The binder covered a mixed surface on a Haloarcula protein, the Halobacterial output domain-containing protein: a largely hydrophobic patch formed by a helix and a strand, neighbouring acidic loops, and the acidic end of the chain shown.

Target sequence: MHIHSDESDEVDAERRYNRVLSAIYQQTSPMQRPGVTLETVCLTLVAHGSFERTGVKASLQAALDNDDAIAYKDEDGQLRFALLTDDSVDRLVAEYPEVADHDTIREYREDP

Starting nanobody: EVQLVESGGGLVQAGGSLRLSCVASGIISNRNHLAWYRQPPGNERDWVATILYEIPTYADSVKGRFTVSRDNAKNTLYLQMNSLEPEDTATYYCWDRNNKIWGQGTLVTVSS

Structure prediction before any mutation:
Amino acid sequence: MHIHSDESDEVDAERRYNRVLSAIYQQTSPMQRPGVTLETVCLTLVAHGSFERTGVKASLQAALDNDDAIAYKDEDGQLRFALLTDDSVDRLVAEYPEVADHDTIREYREDP
Amino acid sequence: EVQLVESGGGLVQAGGSLRLSCVASGIISNRNHLAWYRQPPGNERDWVATILYEIPTYADSVKGRFTVSRDNAKNTLYLQMNSLEPEDTATYYCWDRNNKIWGQGTLVTVSS
Repeated sequence: MHIHSDESDEVDAERRYNRVLSAIYQQTSPMQRPGVTLETVCLTLVAHGSFERTGVKASLQAALDNDDAIAYKDEDGQLRFALLTDDSVDRLVAEYPEVADHDTIREYREDP
Repeated sequence: EVQLVESGGGLVQAGGSLRLSCVASGIISNRNHLAWYRQPPGNERDWVATILYEIPTYADSVKGRFTVSRDNAKNTLYLQMNSLEPEDTATYYCWDRNNKIWGQGTLVTVSS
């Protein structure tokens, strides 16, 4: 019977969210574009892990909604997800000047 | 009303260590994006360190000497400061980016 234990589902979702943020962090190369694609995250968490692609996508969307991450398109039109940190923001604005106009980036840079 | 309260500041000799704490009072949701800033006397506020969920990042000037961490059970953000130098003298503030709340600050004075 899967009448929900909200606590168990919340722990699983929280664990997945953490793993998604960690995958973005660990798979972002300092020598290449800021951030990673959905496929890179899924390679780690779905193909070699225990999460489902739908759940990974939900966690990525939650990270965007929470301003913990930002999505942008690279020069090839690929959607990438970068953590919303000082290092990522500086690199994004330097390498993709149009990203500076993104509301999330503007708000991040206006805060402290 | 929610407040952030820093503590642990004081007078310390160069080469010494201090641990700052930032305790949240009241109920704060979504405390995943937390940071330390500092304001040296007569200067602008500078970023020191951020913890995004479990991922720490640091300003170059403190990398290797400072460690940011958190204890969710105590609603507390920490800054461990080692190998302190006189230029670390400042009022240190914690910042909750998700809720946009500043602490009141704690003064750190590093003597030669």

All structures and binding outcomes here were computed, not measured in a laboratory. Numbering is sequential along each chain and follows no antibody scheme.

At the start, the binder's CDR2 loop lay against target L21, Y25 and L83, while CDR3 met target Y108, D111 and P112. Each mutant was built on the running best, initially this starting design.

## Mutant 1: Y53I

Binder Y53, in CDR2, rested on target L21. For Y53I, the predicted call was no real difference, and the swap was not kept. Isoleucine touched target Y17, N18 and L21, suggesting that a branched hydrophobic group could stand in for the ring.

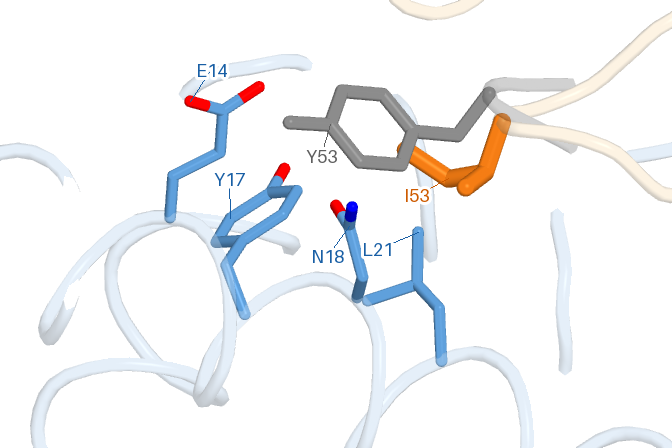
Y53I, with the old side chain gray, the new one orange, and target E14, Y17, N18 and L21 blue. The close-ups each come from a single predicted structure, whose polar contacts are dashed; only those that persist from model to model count as bonds in the text.

## Mutant 2: H33V

Binder H33, in CDR1, grazed target D68, L84 and Y108. The H33V swap decreased predicted affinity. The mutant could not be placed reliably, a result that histidine's light contacts did not explain.

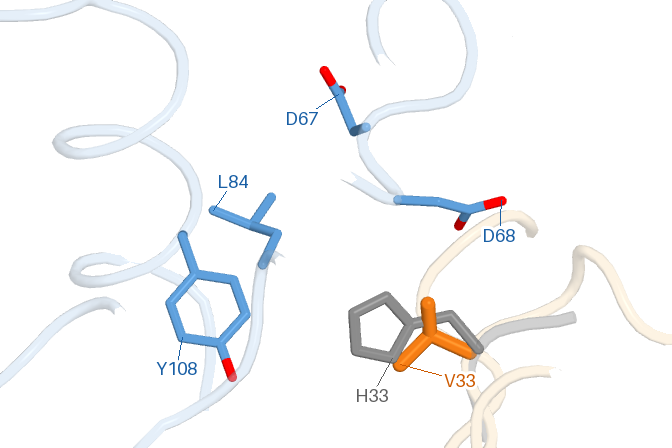
H33V laid onto the earlier pose, near target D68, L84 and Y108.

## Mutant 3: I55D

Binder I55, in CDR2, sat against target L21, S22, Y25 and L83. Mutant I55D gave a predicted affinity loss. No dependable pose emerged, probably because burying a carboxylate in this greasy patch was costly.

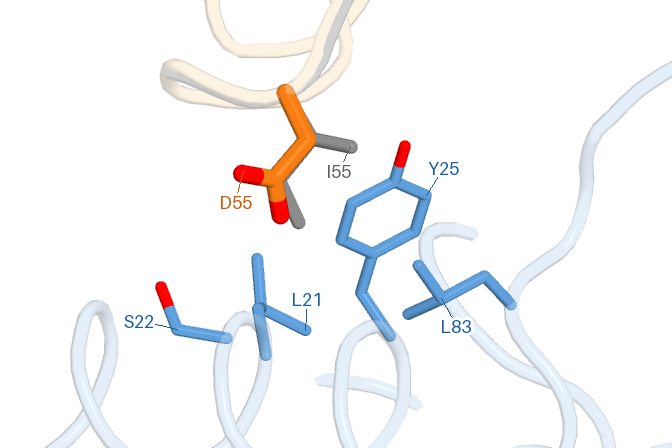
I55D laid onto the earlier pose, near target L21, Y25 and L83.

## Mutant 4: W95R

Binder W95, in CDR3, leaned on target P112. The computed consequence of W95R for complex formation was a gain, making this the running best. Arginine kept that contact, formed a salt bridge with target D111 and hydrogen-bonded to the backbone of both residues. This apparently outweighed the loss of salt bridges from binder R97 and K100 to target D111, and of R97's bond to target Y108.

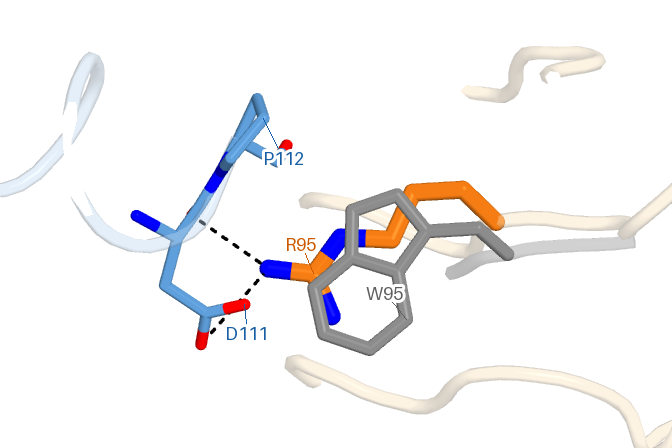
W95R beside target D111 and P112.

## Mutant 5: L52Y and R95M

Binder L52 touched target L21, D68 and L83, while R95 held target D111 and P112. For L52Y with R95M, the predicted call was far worse, with no trustworthy pose. Tyrosine may have crowded its site, and methionine could not form a salt bridge, but neither effect was isolated.

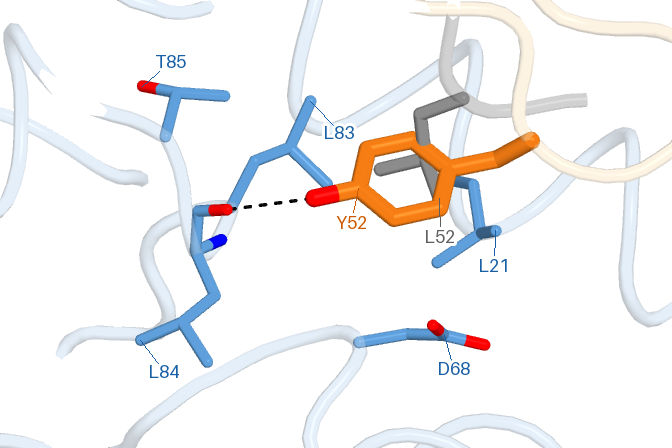
L52Y among target L21, D68 and L83.

## Mutant 6: I55V

Binder I55 now contacted target L21 and Y25. Trimming it with I55V increased modelled affinity, and the swap joined the running best. Valine touched both residues and target S22. Isoleucine had also reached S22 initially, so the contacts left the gain unexplained; perhaps the smaller group fitted more comfortably.

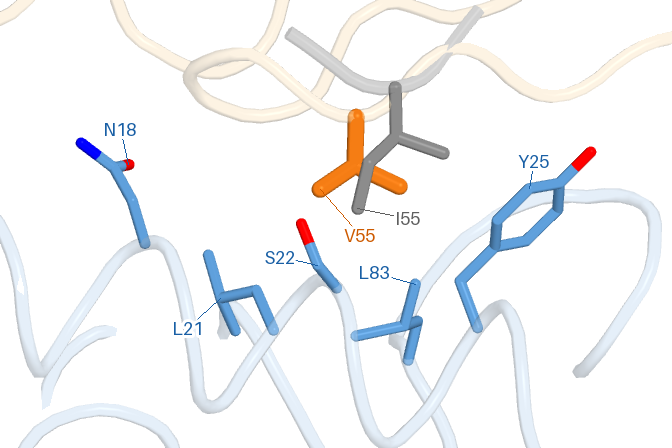
I55V beside target L21, S22 and Y25.

## Mutant 7: Y53F

Binder Y53 lay along target Y17, N18 and L21. Mutant Y53F, which removed only the hydroxyl, showed a predicted affinity loss. Phenylalanine kept the same neighbours, so the contacts offered no reason.

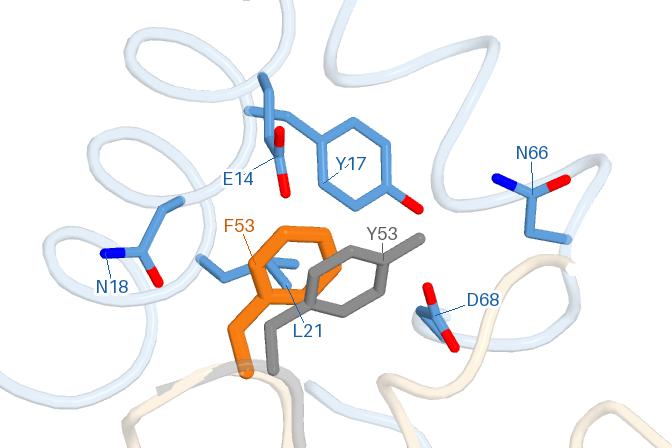
Y53F beside target Y17, N18 and L21.

## Mutant 8: T50L and V55I

Binder T50 brushed target T85 and D86, and V55 met target L21, S22 and Y25. The expected effect of T50L with V55I on complex formation was a loss. Leucine pressed against target T85, while isoleucine kept valine's partners. Undoing I55V plausibly contributed, as might the added bulk at position 50.

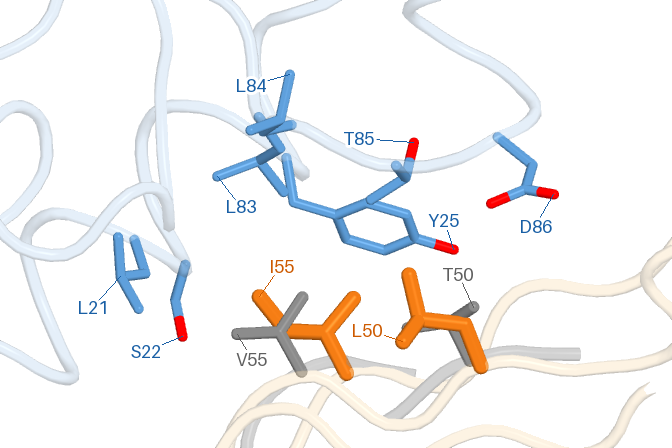
V55I and T50L with target L21, Y25, T85 and D86.

## Mutant 9: L52R

Binder L52 nestled among target L21, D68 and L83. For L52R, the prediction was far worse binding. The binder adopted a different pose, with arginine hydrogen-bonding to the backbone of target D67 and touching target L84 and Y108. A long, charged side chain probably did not suit leucine's original site.

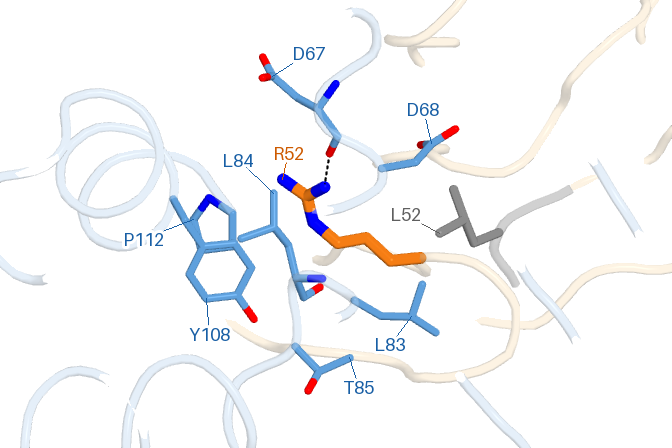
L52R with target D67, L84 and Y108.

## Mutant 10: P56L and K100R

Binder P56 made a backbone hydrogen bond to target Y25, and binder K100 was paired with target D111 in the current model. Together, P56L and K100R greatly increased predicted affinity, and both entered the running best.

Leucine only skimmed target Y25, while arginine formed a salt bridge with target D67. Binder L52, V55 and T57 gained contacts with target T85, L83 and D87, respectively. Removing proline may have let CDR2 settle, and arginine may have supplied another anchor, but neither swap was tested alone.

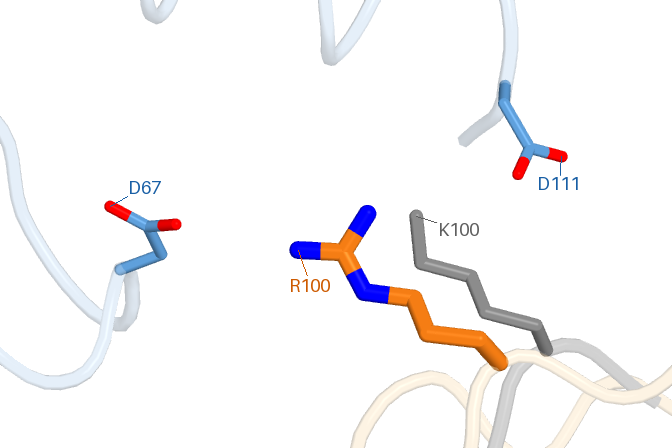
K100R with target D67 and D111.

## Mutant 11: L56V and R97L

Binder L56 hardly reached target Y25, whereas R97 lay on target Y108 and hydrogen-bonded to the backbone of target D111 and P112. Combining L56V and R97L led to a large predicted affinity loss and an uncertain pose. Losing arginine's hydrogen bonds was a plausible cause, though L56V could have contributed.

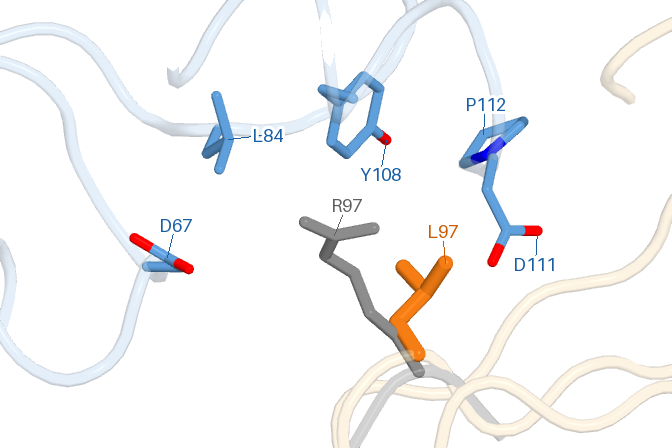
R97L laid onto the earlier pose, near target Y108, D111 and P112.

## Mutant 12: V55T and R95D

Binder V55 touched target L21, Y25 and L83, and R95 was paired with target D111. The computed consequence of V55T with R95D was a large loss in binding, with no reliable placement. Threonine brought polarity to a hydrophobic patch and aspartate brought like charges together; either could have hurt.

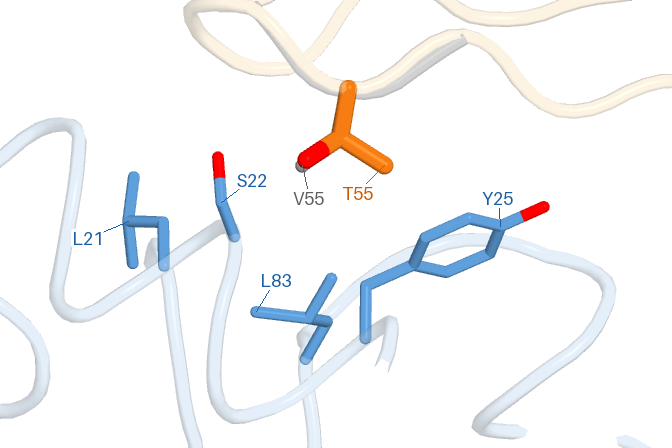
V55T laid onto the earlier pose, near target L21, Y25 and L83.

## Mutant 13: R97G

Binder R97 spanned target Y108, D111 and P112. For R97G, the predicted call was far worse, and no convincing complex emerged. Glycine removed the side chain responsible for those contacts and may also have loosened CDR3.

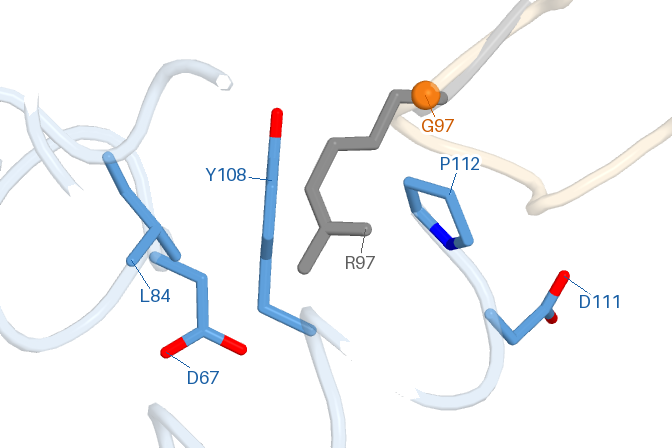
R97G laid onto the earlier pose, near target Y108, D111 and P112.

## Mutant 14: R95E

Binder R95 engaged the charge of target D111 and the backbone of target D111 and P112. The R95E swap sharply decreased expected affinity, leaving the pose unresolved. Glutamate could not donate arginine's hydrogen bonds and was probably repelled by the acidic chain end.

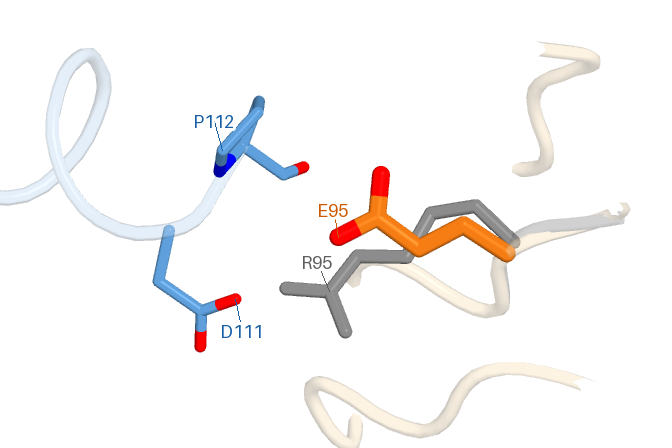
R95E laid onto the earlier pose, near target D111 and P112.

## Mutant 15: H33F and Y53H

Binder H33 now hydrogen-bonded to the backbone of target L84, and Y53 covered target Y17, N18 and L21. H33F with Y53H gave a steep predicted affinity loss and no credible pose. Phenylalanine could not make that bond, and histidine offered less hydrophobic surface, so either might have been responsible.

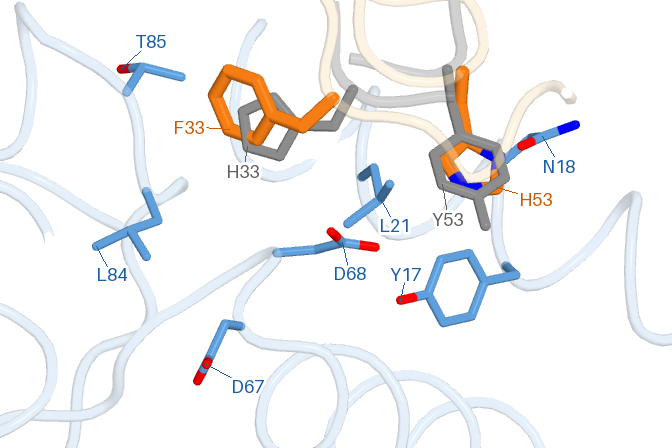
Y53H and H33F with target Y17, N18, L21 and L84.

## Mutant 16: E54N

Binder E54 rested against target N18. The modelled effect of E54N on complex formation was negligible, and the running best stood. Asparagine made only glancing contact with N18, suggesting that neither the charge nor the packing mattered much.

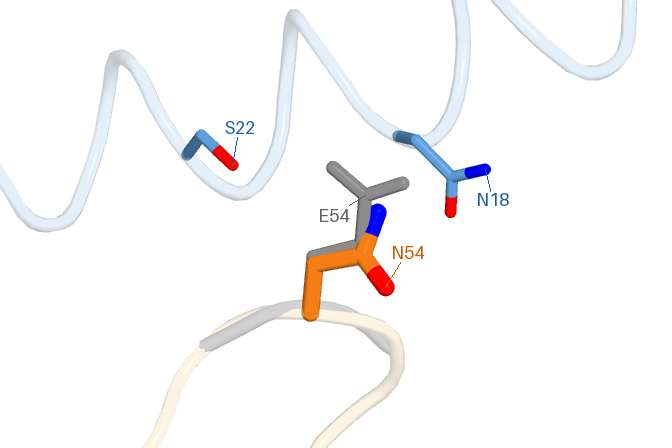
E54N beside target N18 and S22.

## Mutant 17: V55Y and R97I

Binder V55 sat among target L21, Y25 and L83, while R97 held target Y108, D111 and P112. For V55Y with R97I, the computed call was far worse, and the binder's position was uncertain. Tyrosine may have been too large, and isoleucine lacked arginine's hydrogen-bond donors, but their effects could not be separated.

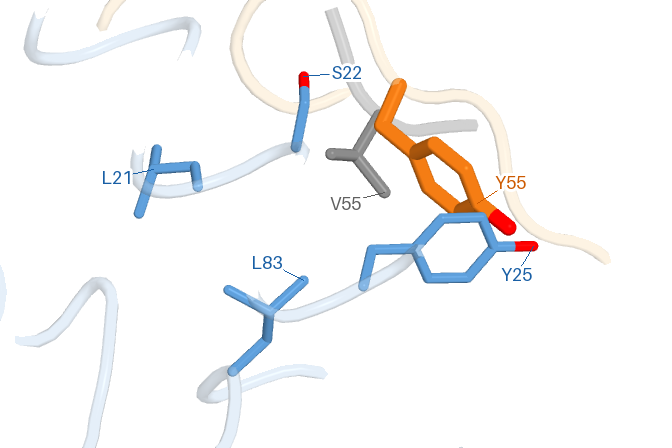
V55Y laid onto the earlier pose, near target L21, Y25 and L83.

## Mutant 18: T50M

Binder T50 lightly touched target T85 and D86. The T50M swap greatly decreased predicted affinity. Methionine settled against T85, while binder L52 lost that partner and binder T57 lost target D87. The longer side chain may have wedged CDR2 away from this loop.

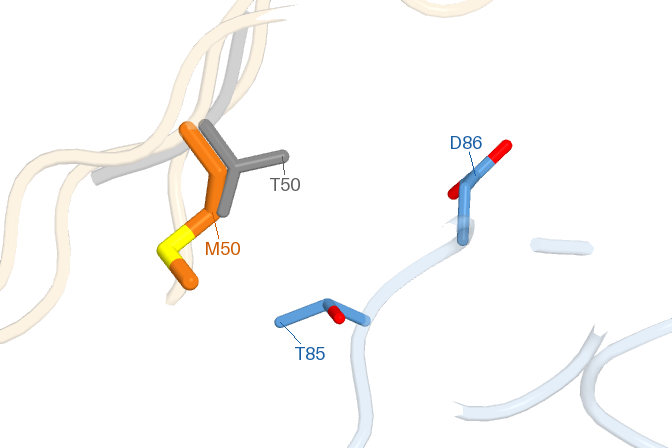
T50M beside target T85 and D86.

## What the predictions favored

The overall best was mutant 10, carrying I55V, P56L, W95R and K100R. It was predicted to bind far better than the starting design, with a confidently modelled interface.

Final sequence: EVQLVESGGGLVQAGGSLRLSCVASGIISNRNHLAWYRQPPGNERDWVATILYEVLTYADSVKGRFTVSRDNAKNTLYLQMNSLEPEDTATYYCRDRNNRIWGQGTLVTVSS

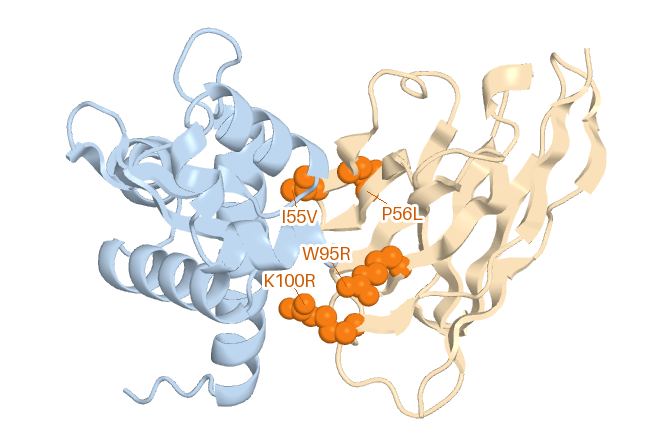
The final complex, with the target pale blue, the binder pale orange and side chains that differ from the start as orange spheres.

In CDR3, the predictions favored arginines at 95 and 97, offering positive charge and hydrogen bonds to the target's acidic end. Binder R100 reached target D67, although its benefit was seen only together with L56. Framework residues Y37, W47 and W102 also met the target but were never varied.

Against the hydrophobic patch, the predictions favored modest nonpolar side chains in the binder: leucine at 52 and valine at 55. Position 53 suited tyrosine, or isoleucine in the starting design, and 54 tolerated asparagine. Histidine at 33 and the small threonine at 50 were best retained. The predictions argued against acids at 55 or 95, arginine at 52, bulk at 50 and losing arginine at 97.